# Side-chain substitutions in a nanobody against a bacterial HTH cro/C1-type domain-containing protein

The site on this bacterial HTH cro/C1-type domain-containing protein posed a mixed chemical problem. Hydrophobic side chains lay beside acidic and basic ones, across helices and a strand, so a binder had to cover nonpolar surface while leaving polar groups with suitable partners.

Target sequence: MKQISEARTFDELLDIKYGKFGTEKRDEFEVKAKAFIVGEMIKEARKEAHLTQEQLATKTGTKKSYISRLENGKIDIQISTLFKIFEEGLGKRLGFTML

Starting nanobody sequence: EVQLLESGGGLVQPGGSLRLSCAASGFSISDKFMSWVRQAPGKGPEWVSGIDDGEGNTYYADSVKGRFTISRDNSKNTLYLQMNSLRAEDTAVYYCARGYIVGRWLFWEYRGQGTLVTVSS

Co-folded model of the target and the binder:
């Protein structure tokens, strides 16, 4: 097993620490990382729109508790819900692509 | 308040060049993975190019590699796209976007009106 200090790229670091793509441990990391980053995206955009969590929840037809959990990385959000939050709740257009 | 203001579009003949600009305010572009995204009439948005936070490594969609160059001027908080050897299929509204990298995925958001590039003889 390679040591973390031997990693030369971010991908090598992730492979060493969490395993290669397709393994269960790596899949769990990818899900949690996605949820955290998506949560930060939503929190930042909400604050820029000057909305409270309750106001955003109202605009998107959800509960404040759901918005809170989402922003704290506790939910693996469906893509359709993410687009609804950005477009209907925050007035921002969102896309995604694989690099 | 975050604003992204795209400019520099226009009508150009095939083989021509244009330089797009995106003046950003309300955040530092060096702190985000910044992208250009385009939307052709009747099509969904297409990611074109990106520049990462920090070191400024650049990334390109295969359709524009070798023809387009993304760059930024952190002192002016401005993102650029130099477009050379333009083709009719490059016709689109071009948007400046802020991005988030999750593993191999880039999520990007855009809010400006964009700048129209028309490539036609």
């Amino acid at each position: 097993m390679k040591q973390i200090s031997e990693a030369r790229t971010f991908d090598e670091l992730l492979d060493i620490k969490y395993g290669k793509f397709g393994t269960e441990k790596r899949d769990e990391f990818e899900v949690k990382a996605k949820a955290f980053i998506v949560g930060e995206m939503i929190k930042e955009a909400r604050k820029e729109a000057h909305l409270t969590q309750e106001q955003l929840a109202t605009k998107t037809g959800t509960k404040k508790s759901y918005i809170s959990r989402l922003e704290n990385g506790k939910i693996d959000i469906q893509i359709s819900t993410l687009f609804k939050i950005f477009e209907e709740g925050l007035g921002k257009r969102l896309g995604f692509t694989m690099l | 308040e975050v604003q992204l203001l795209e400019s520099g579009g226009g009508l150009v003949q095939p083989g021509g060049s244009l330089r797009l600009s995106c003046a950003a305010s309300g955040f530092s572009i060096s702190d985000k993975f910044m992208s250009w995204v385009r939307q052709a009439p009747g099509k969904g948005p297409e990611w074109v190019s990106g520049i990462d936070d920090g070191e400024g490594n650049t990334y390109y969609a295969d359709s524009v590699k070798g023809r387009f160059t993304i760059s930024r001027d952190n002192s002016k908080n401005t993102l650029y796209l130099q477009m050379n050897s333009l083709r009719a299929e490059d016709t689109a509204v071009y948007y400046c976007a802020r991005g988030y990298i999750v593993g191999r995925w880039l999520f990007w958001e855009y809010r400006g009106q964009g700048t129209l590039v028309t490539v036609s003889s």

All structures and outcomes were computed predictions, untested by experiment. Numbering is sequential along each chain and follows no antibody scheme. The starting design, which engaged the target mainly through CDR3, was the first lead, and each variant was built from and compared with the current lead.

## 1. Positions 100, 101, 103 and 104

The first variant combined Y to N at position 100, I to P at 101, G to L at 103 and R to F at 104; predicted binding dropped. In the lead, binder Y100 lay against target M41 and hydrogen-bonded to target E44, while binder R104 formed a salt bridge with target D11. The variant could not be placed reliably, so the responsible substitution remained unknown.

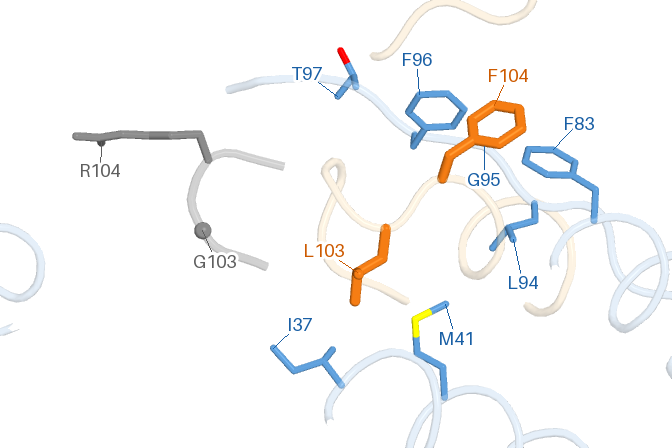
R to F at position 104 and G to L at 103 are overlaid on the earlier pose, with old side chains gray, new ones orange and target residues, including I37, M41 and F96, blue. These views use one predicted model apiece and draw its polar contacts as dashes; the text follows the consensus of the predictions, so the two can differ.

## 2. Positions 100, 101, 107 and 110

Introduced together, Y to T at position 100, I to M at 101, F to S at 107 and Y to H at 110 compromised predicted affinity. Binder F107 had contacted target M41, I79, L82 and F96, a hydrophobic patch that a small, polar serine would cover poorly. That may have contributed, although no dependable complex emerged.

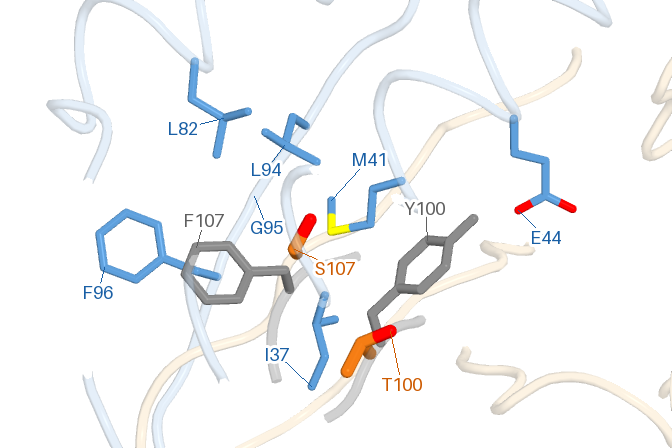
F to S at position 107 and Y to T at 100 are overlaid on the earlier pose near target M41, E44 and F96.

## 3. Positions 33 and 104

Pairing F to Y at position 33 with R to K at 104 was probably neutral for modelled binding. Binder Y33 made no stable contact. Binder K104 lost the salt bridge to target D11 but met target M98 and kept the backbone hydrogen bond to target L99, suggesting that the bridge was dispensable. The lead was unchanged.

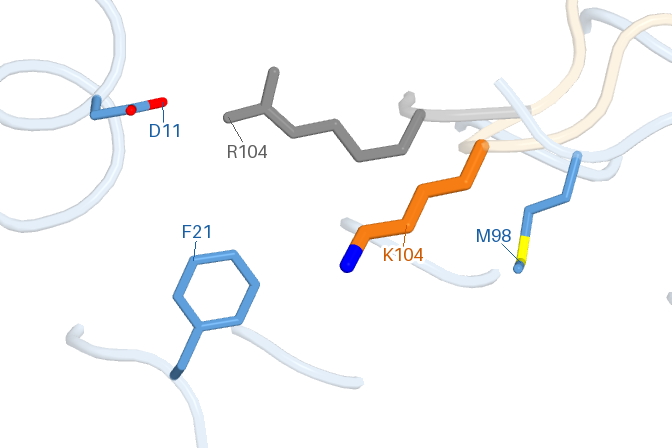
R to K at position 104 is shown with target D11, F21 and M98.

## 4. Positions 107 and 108

After F to L at position 107 and W to Y at 108, predicted affinity was higher, and both were carried forward. Binder L107 still touched target M41 and F96 but no longer I79 or L82. Binder Y108 preserved the backbone hydrogen bond to target G95 and the packing against target G95 and F96. These contacts did not explain the gain, which could not be assigned to either substitution.

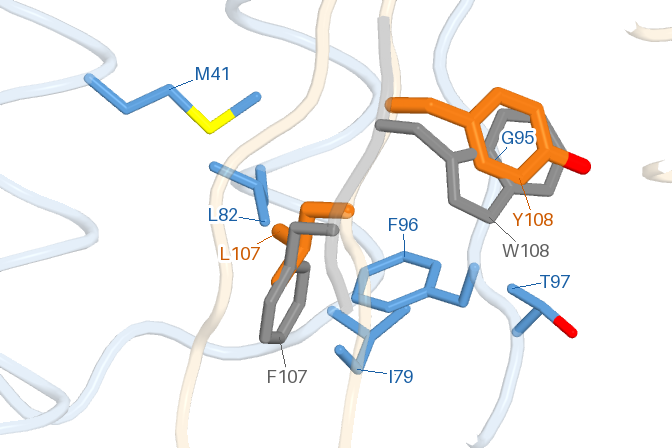
W to Y at position 108 and F to L at 107 are shown with target M41, G95 and F96.

## 5. Positions 100, 102, 103 and 105

This variant carried Y to I at position 100, V to D at 102, G to W at 103 and W to A at 105; computed binding fell sharply. No reliable pose resulted. Binder V102 had rested on target K34, I37 and V38, where aspartate might be costly to bury, and alanine removed most of the side chain that had covered target F96, T97 and M98.

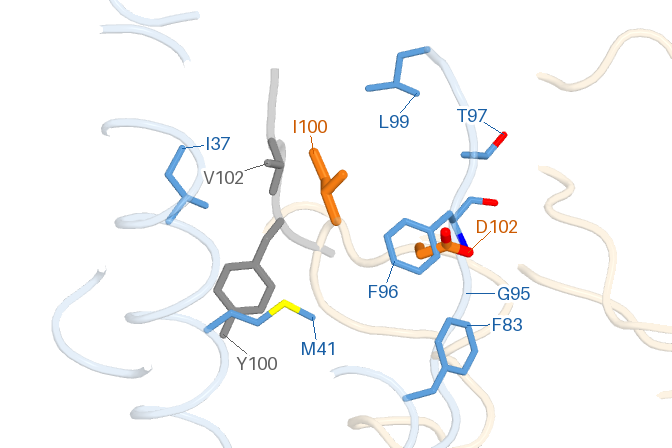
Y to I at position 100 and V to D at 102 are overlaid on the earlier pose near target I37 and M41.

## 6. Position 105

On its own, W to L at position 105 improved predicted affinity and entered the lead. Leucine kept contact with target F96 and M98 but gave up T97, and binder L107 lost contact with target F96. A large aromatic ring appeared unnecessary here, although the reduced contacts did not account for the improvement.

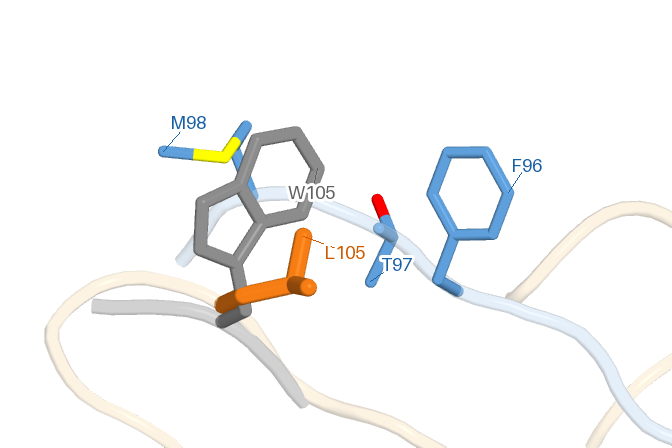
W to L at position 105 is shown with target F96, T97 and M98.

## 7. Positions 98, 104, 108 and 110

Combining R to K at position 98, R to Y at 104, Y to F at 108 and Y to T at 110 gave what was predicted to be a far worse binder. Binder R98 had formed a salt bridge with target E48, and the other replaced residues had paired with the backbone of target L99, G95 and R93. Side chains can influence such pairing, but with the pose uncertain the cause was unresolved.

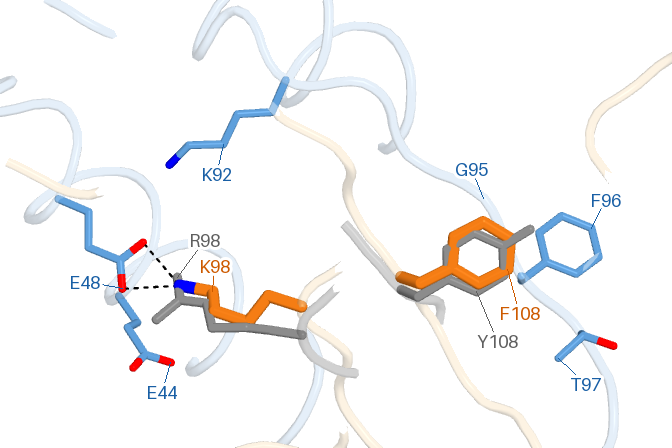
Y to F at position 108 and R to K at 98 are shown with target E48, K92, G95 and F96.

## 8. Position 109

After E to I at position 109, modelled affinity was higher, and the variant became the current lead. The glutamate had formed a salt bridge with target K92, but also lay against target F86 and near the like-charged target E48. Isoleucine packed against target M41, F86, K92 and L94. Better hydrophobic coverage and relief of repulsion probably outweighed the lost bridge.

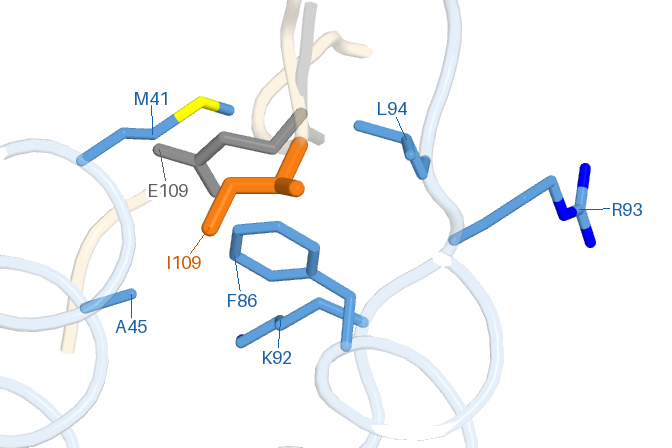
E to I at position 109 is shown with target M41, F86, K92 and L94.

## 9. Position 32

K to H at position 32 was tried in CDR1; predicted binding held steady. A hydrogen bond replaced the salt bridge to target E44, suggesting that either polar partner sufficed. The lead kept lysine.

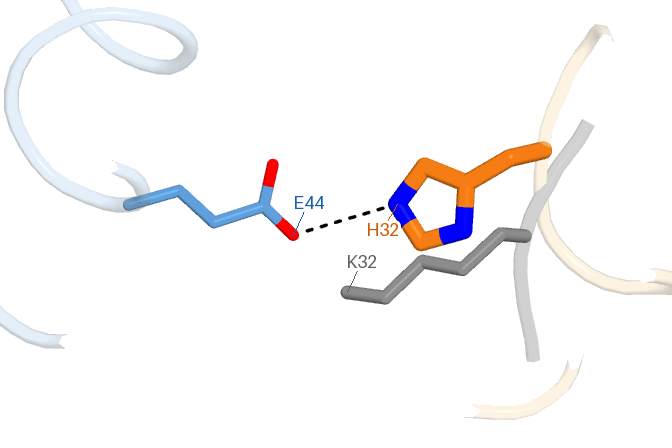
K to H at position 32 is shown with target E44.

## 10. Positions 104 and 110

Together, R to Y at position 104 and Y to E at 110 weakened computed affinity. Binder Y104 retained the backbone bond to target L99. Binder E110 gained a salt bridge with target K92 but put negative charge beside target E48, to which the tyrosine had hydrogen-bonded. Repulsion was a plausible cause, though neither substitution was isolated.

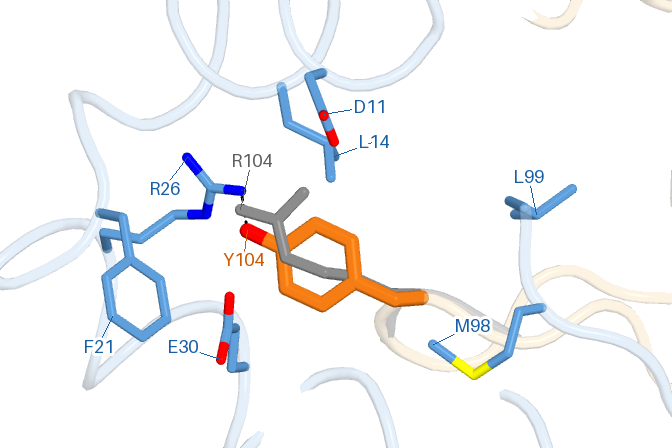
R to Y at position 104 is shown with target D11, F21, M98 and L99, with the old binder overlaid on the new pose.

## 11. Position 107

L to I at position 107 probably made a worse binder, according to the prediction. Both isomers contacted target M41 and F96, so the partners alone offered no explanation. Branching closer to the backbone may have fitted this patch less well.

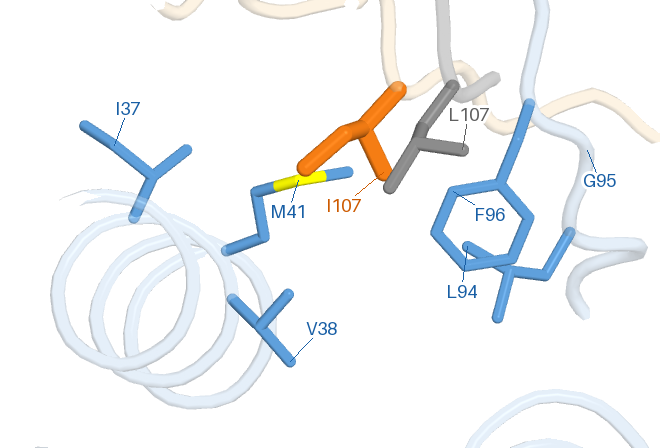
L to I at position 107 is shown with target V38, M41 and F96.

## 12. Position 104

After R to L at position 104, expected affinity was about the same, and the lead stood. Leucine added contact with target M98 and preserved the backbone bond to target L99. Positive charge seemed unnecessary at this position.

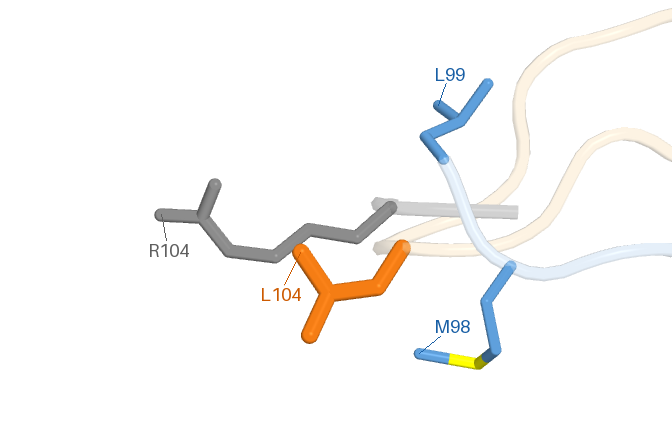
R to L at position 104 is shown with target M98 and L99.

## 13. Position 105

L to P at position 105 was tested; predicted binding dropped steeply. Leucine had rested against target M98, whereas the proline variant had no trustworthy placement. Proline restricts the backbone and lacks an amide hydrogen, so it may have distorted the segment in which binder residues 104 and 106 paired with the target.

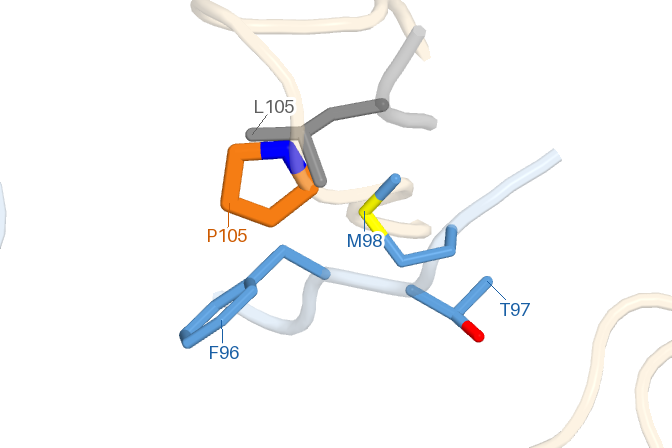
L to P at position 105 is overlaid on the earlier pose near target F96, T97 and M98.

## 14. Positions 100, 101, 105 and 107

Introducing Y to T at position 100, I to G at 101, L to S at 105 and L to D at 107 severely compromised modelled affinity. The original side chains had covered target I37, M41, F96, M98 and L99. Smaller or more polar replacements probably suited this nonpolar surface poorly, but no credible pose was available to confirm it.

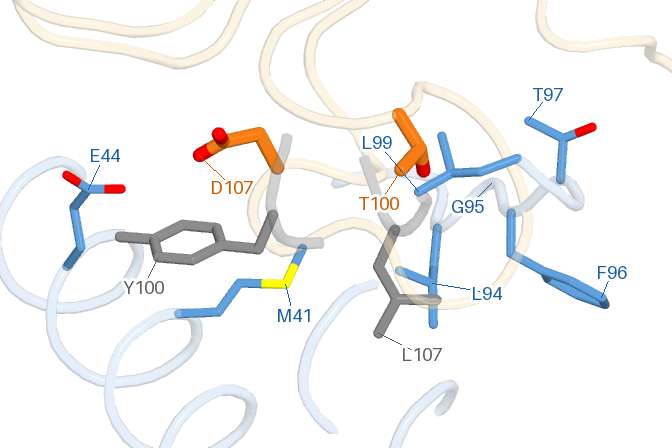
Y to T at position 100 and L to D at 107 are overlaid on the earlier pose near target M41, E44 and F96.

## 15. Positions 29, 53, 104 and 109

The combination of I to V at position 29, D to P at 53, R to K at 104 and I to F at 109 was predicted to be roughly neutral and was not retained. Binder residues 29 and 53 made no persistent contact, and binder K104 kept its backbone bond. Binder F109 touched target M41, F86 and K92, exchanging target L94 for A45 and E48, so a larger hydrophobic group appeared tolerable.

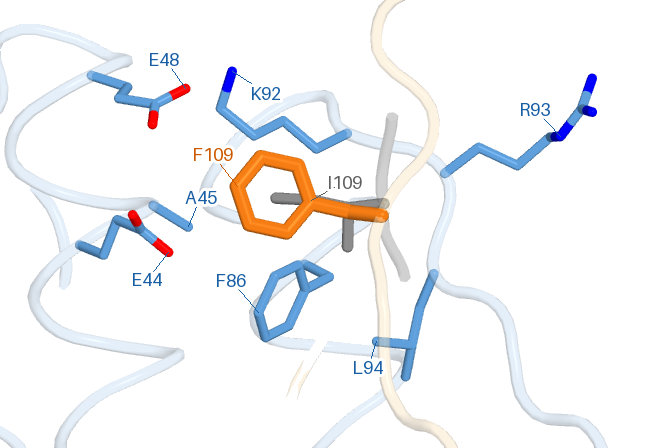
I to F at position 109 is shown with target A45, E48, F86 and K92.

## 16. Position 107

After L to F at position 107, computed affinity was essentially unchanged, and leucine stayed. The ring reached beyond target M41 and F96 to I79, L82 and L94, while binder Y100 and I101 lost some packing and binder V2, F33 and W47 gained some. These shifts may have offset one another.

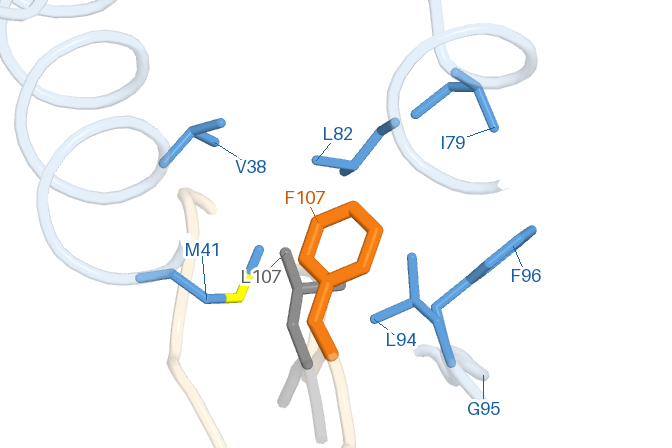
L to F at position 107 is shown with target M41, I79, L82, L94 and F96.

## 17. Positions 106 and 107

L to Q at position 106 was tried with L to D at 107; modelled binding fell greatly. Binder L106 had packed against target T97 and paired with its backbone, while binder L107 had met target M41 and F96. The variant's pose was uncertain, but the cost of burying aspartate in that hydrophobic patch was a plausible contributor.

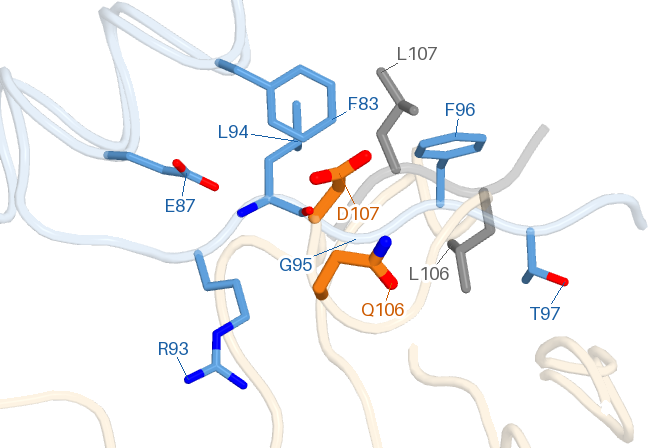
L to D at position 107 and L to Q at 106 are overlaid on the earlier pose near target L94, F96 and T97.

## 18. Positions 29, 101, 104 and 105

Introduced together, I to V at position 29, I to L at 101, R to K at 104 and L to V at 105 improved predicted affinity, and all were carried forward. Binder residue 29 still lacked stable contact, 101 and 104 still engaged target L99, and 105 still met target M98. Elsewhere, binder V2, F33 and W47 gained packing, while binder Y100 lost some and binder R98 lost its bridge to target E44. No single substitution or contact explained the gain.

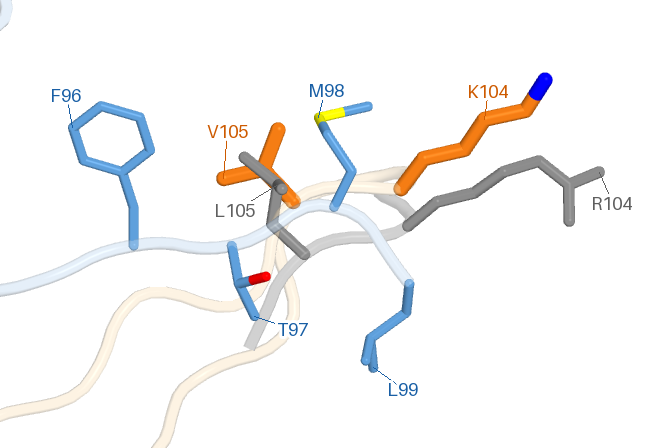
R to K at position 104 and L to V at 105 are shown with target F96, T97, M98 and L99.

## 19. Position 107

In this background, L to F at position 107 gave a probably worse binder in the model. Leucine had touched target M41 and L82, and phenylalanine added target I79, L94 and F96. The broader contact did not explain the loss; since the same substitution was neutral in variant 16, its effect apparently depended on the surrounding residues.

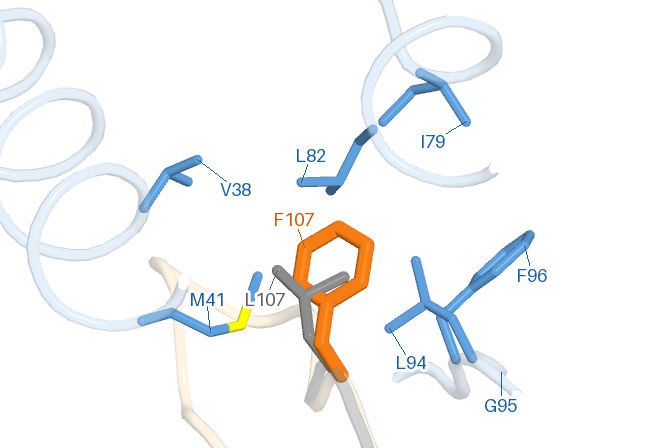
L to F at position 107 is shown with target M41, I79, L82, L94 and F96.

## The resulting design and the target's preferences

Variant 18 was the best design, with predicted binding far better than at the start. It carried V29, L101, K104, V105, L107, Y108 and I109 in place of the starting residues.

Final sequence: EVQLLESGGGLVQPGGSLRLSCAASGFSVSDKFMSWVRQAPGKGPEWVSGIDDGEGNTYYADSVKGRFTISRDNSKNTLYLQMNSLRAEDTAVYYCARGYLVGKVLLYIYRGQGTLVTVSS

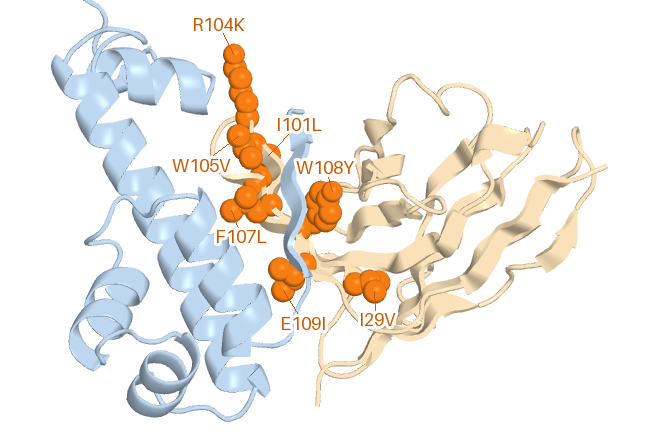
The final complex is shown with the target pale blue, the binder pale orange and side chains that differ from the start as orange spheres.

The predictions favored a CDR3 running alongside the target strand, with binder positions 104, 106, 108 and 110 hydrogen-bonded to the backbone of target L99, T97, G95 and R93. The best design held leucine at 106 and tyrosine at 108 and 110, while 104 accepted arginine, lysine or leucine.

Between these, the predictions favored moderately sized aliphatic side chains: leucine or valine at 105 against target M98, leucine at 107 against target M41, and isoleucine at 109 against target F86 and L94. On the helical surface, every lead kept binder Y100 against target M41 and E44, binder V102 against target K34 and I37, and binder K32 and R98 near target E44 and E48. Of these, only position 32 was tested alone, and it also accepted histidine.

The predictions disfavored proline at 105, isoleucine at 107 and glutamate at 109. Combined substitutions also argued, less directly, against glutamate at 110, serine or aspartate at 107, and replacing binder Y100. Extra bulk was no dependable route to better predicted binding, since phenylalanine at 107 reached more of the target than leucine but at best matched it.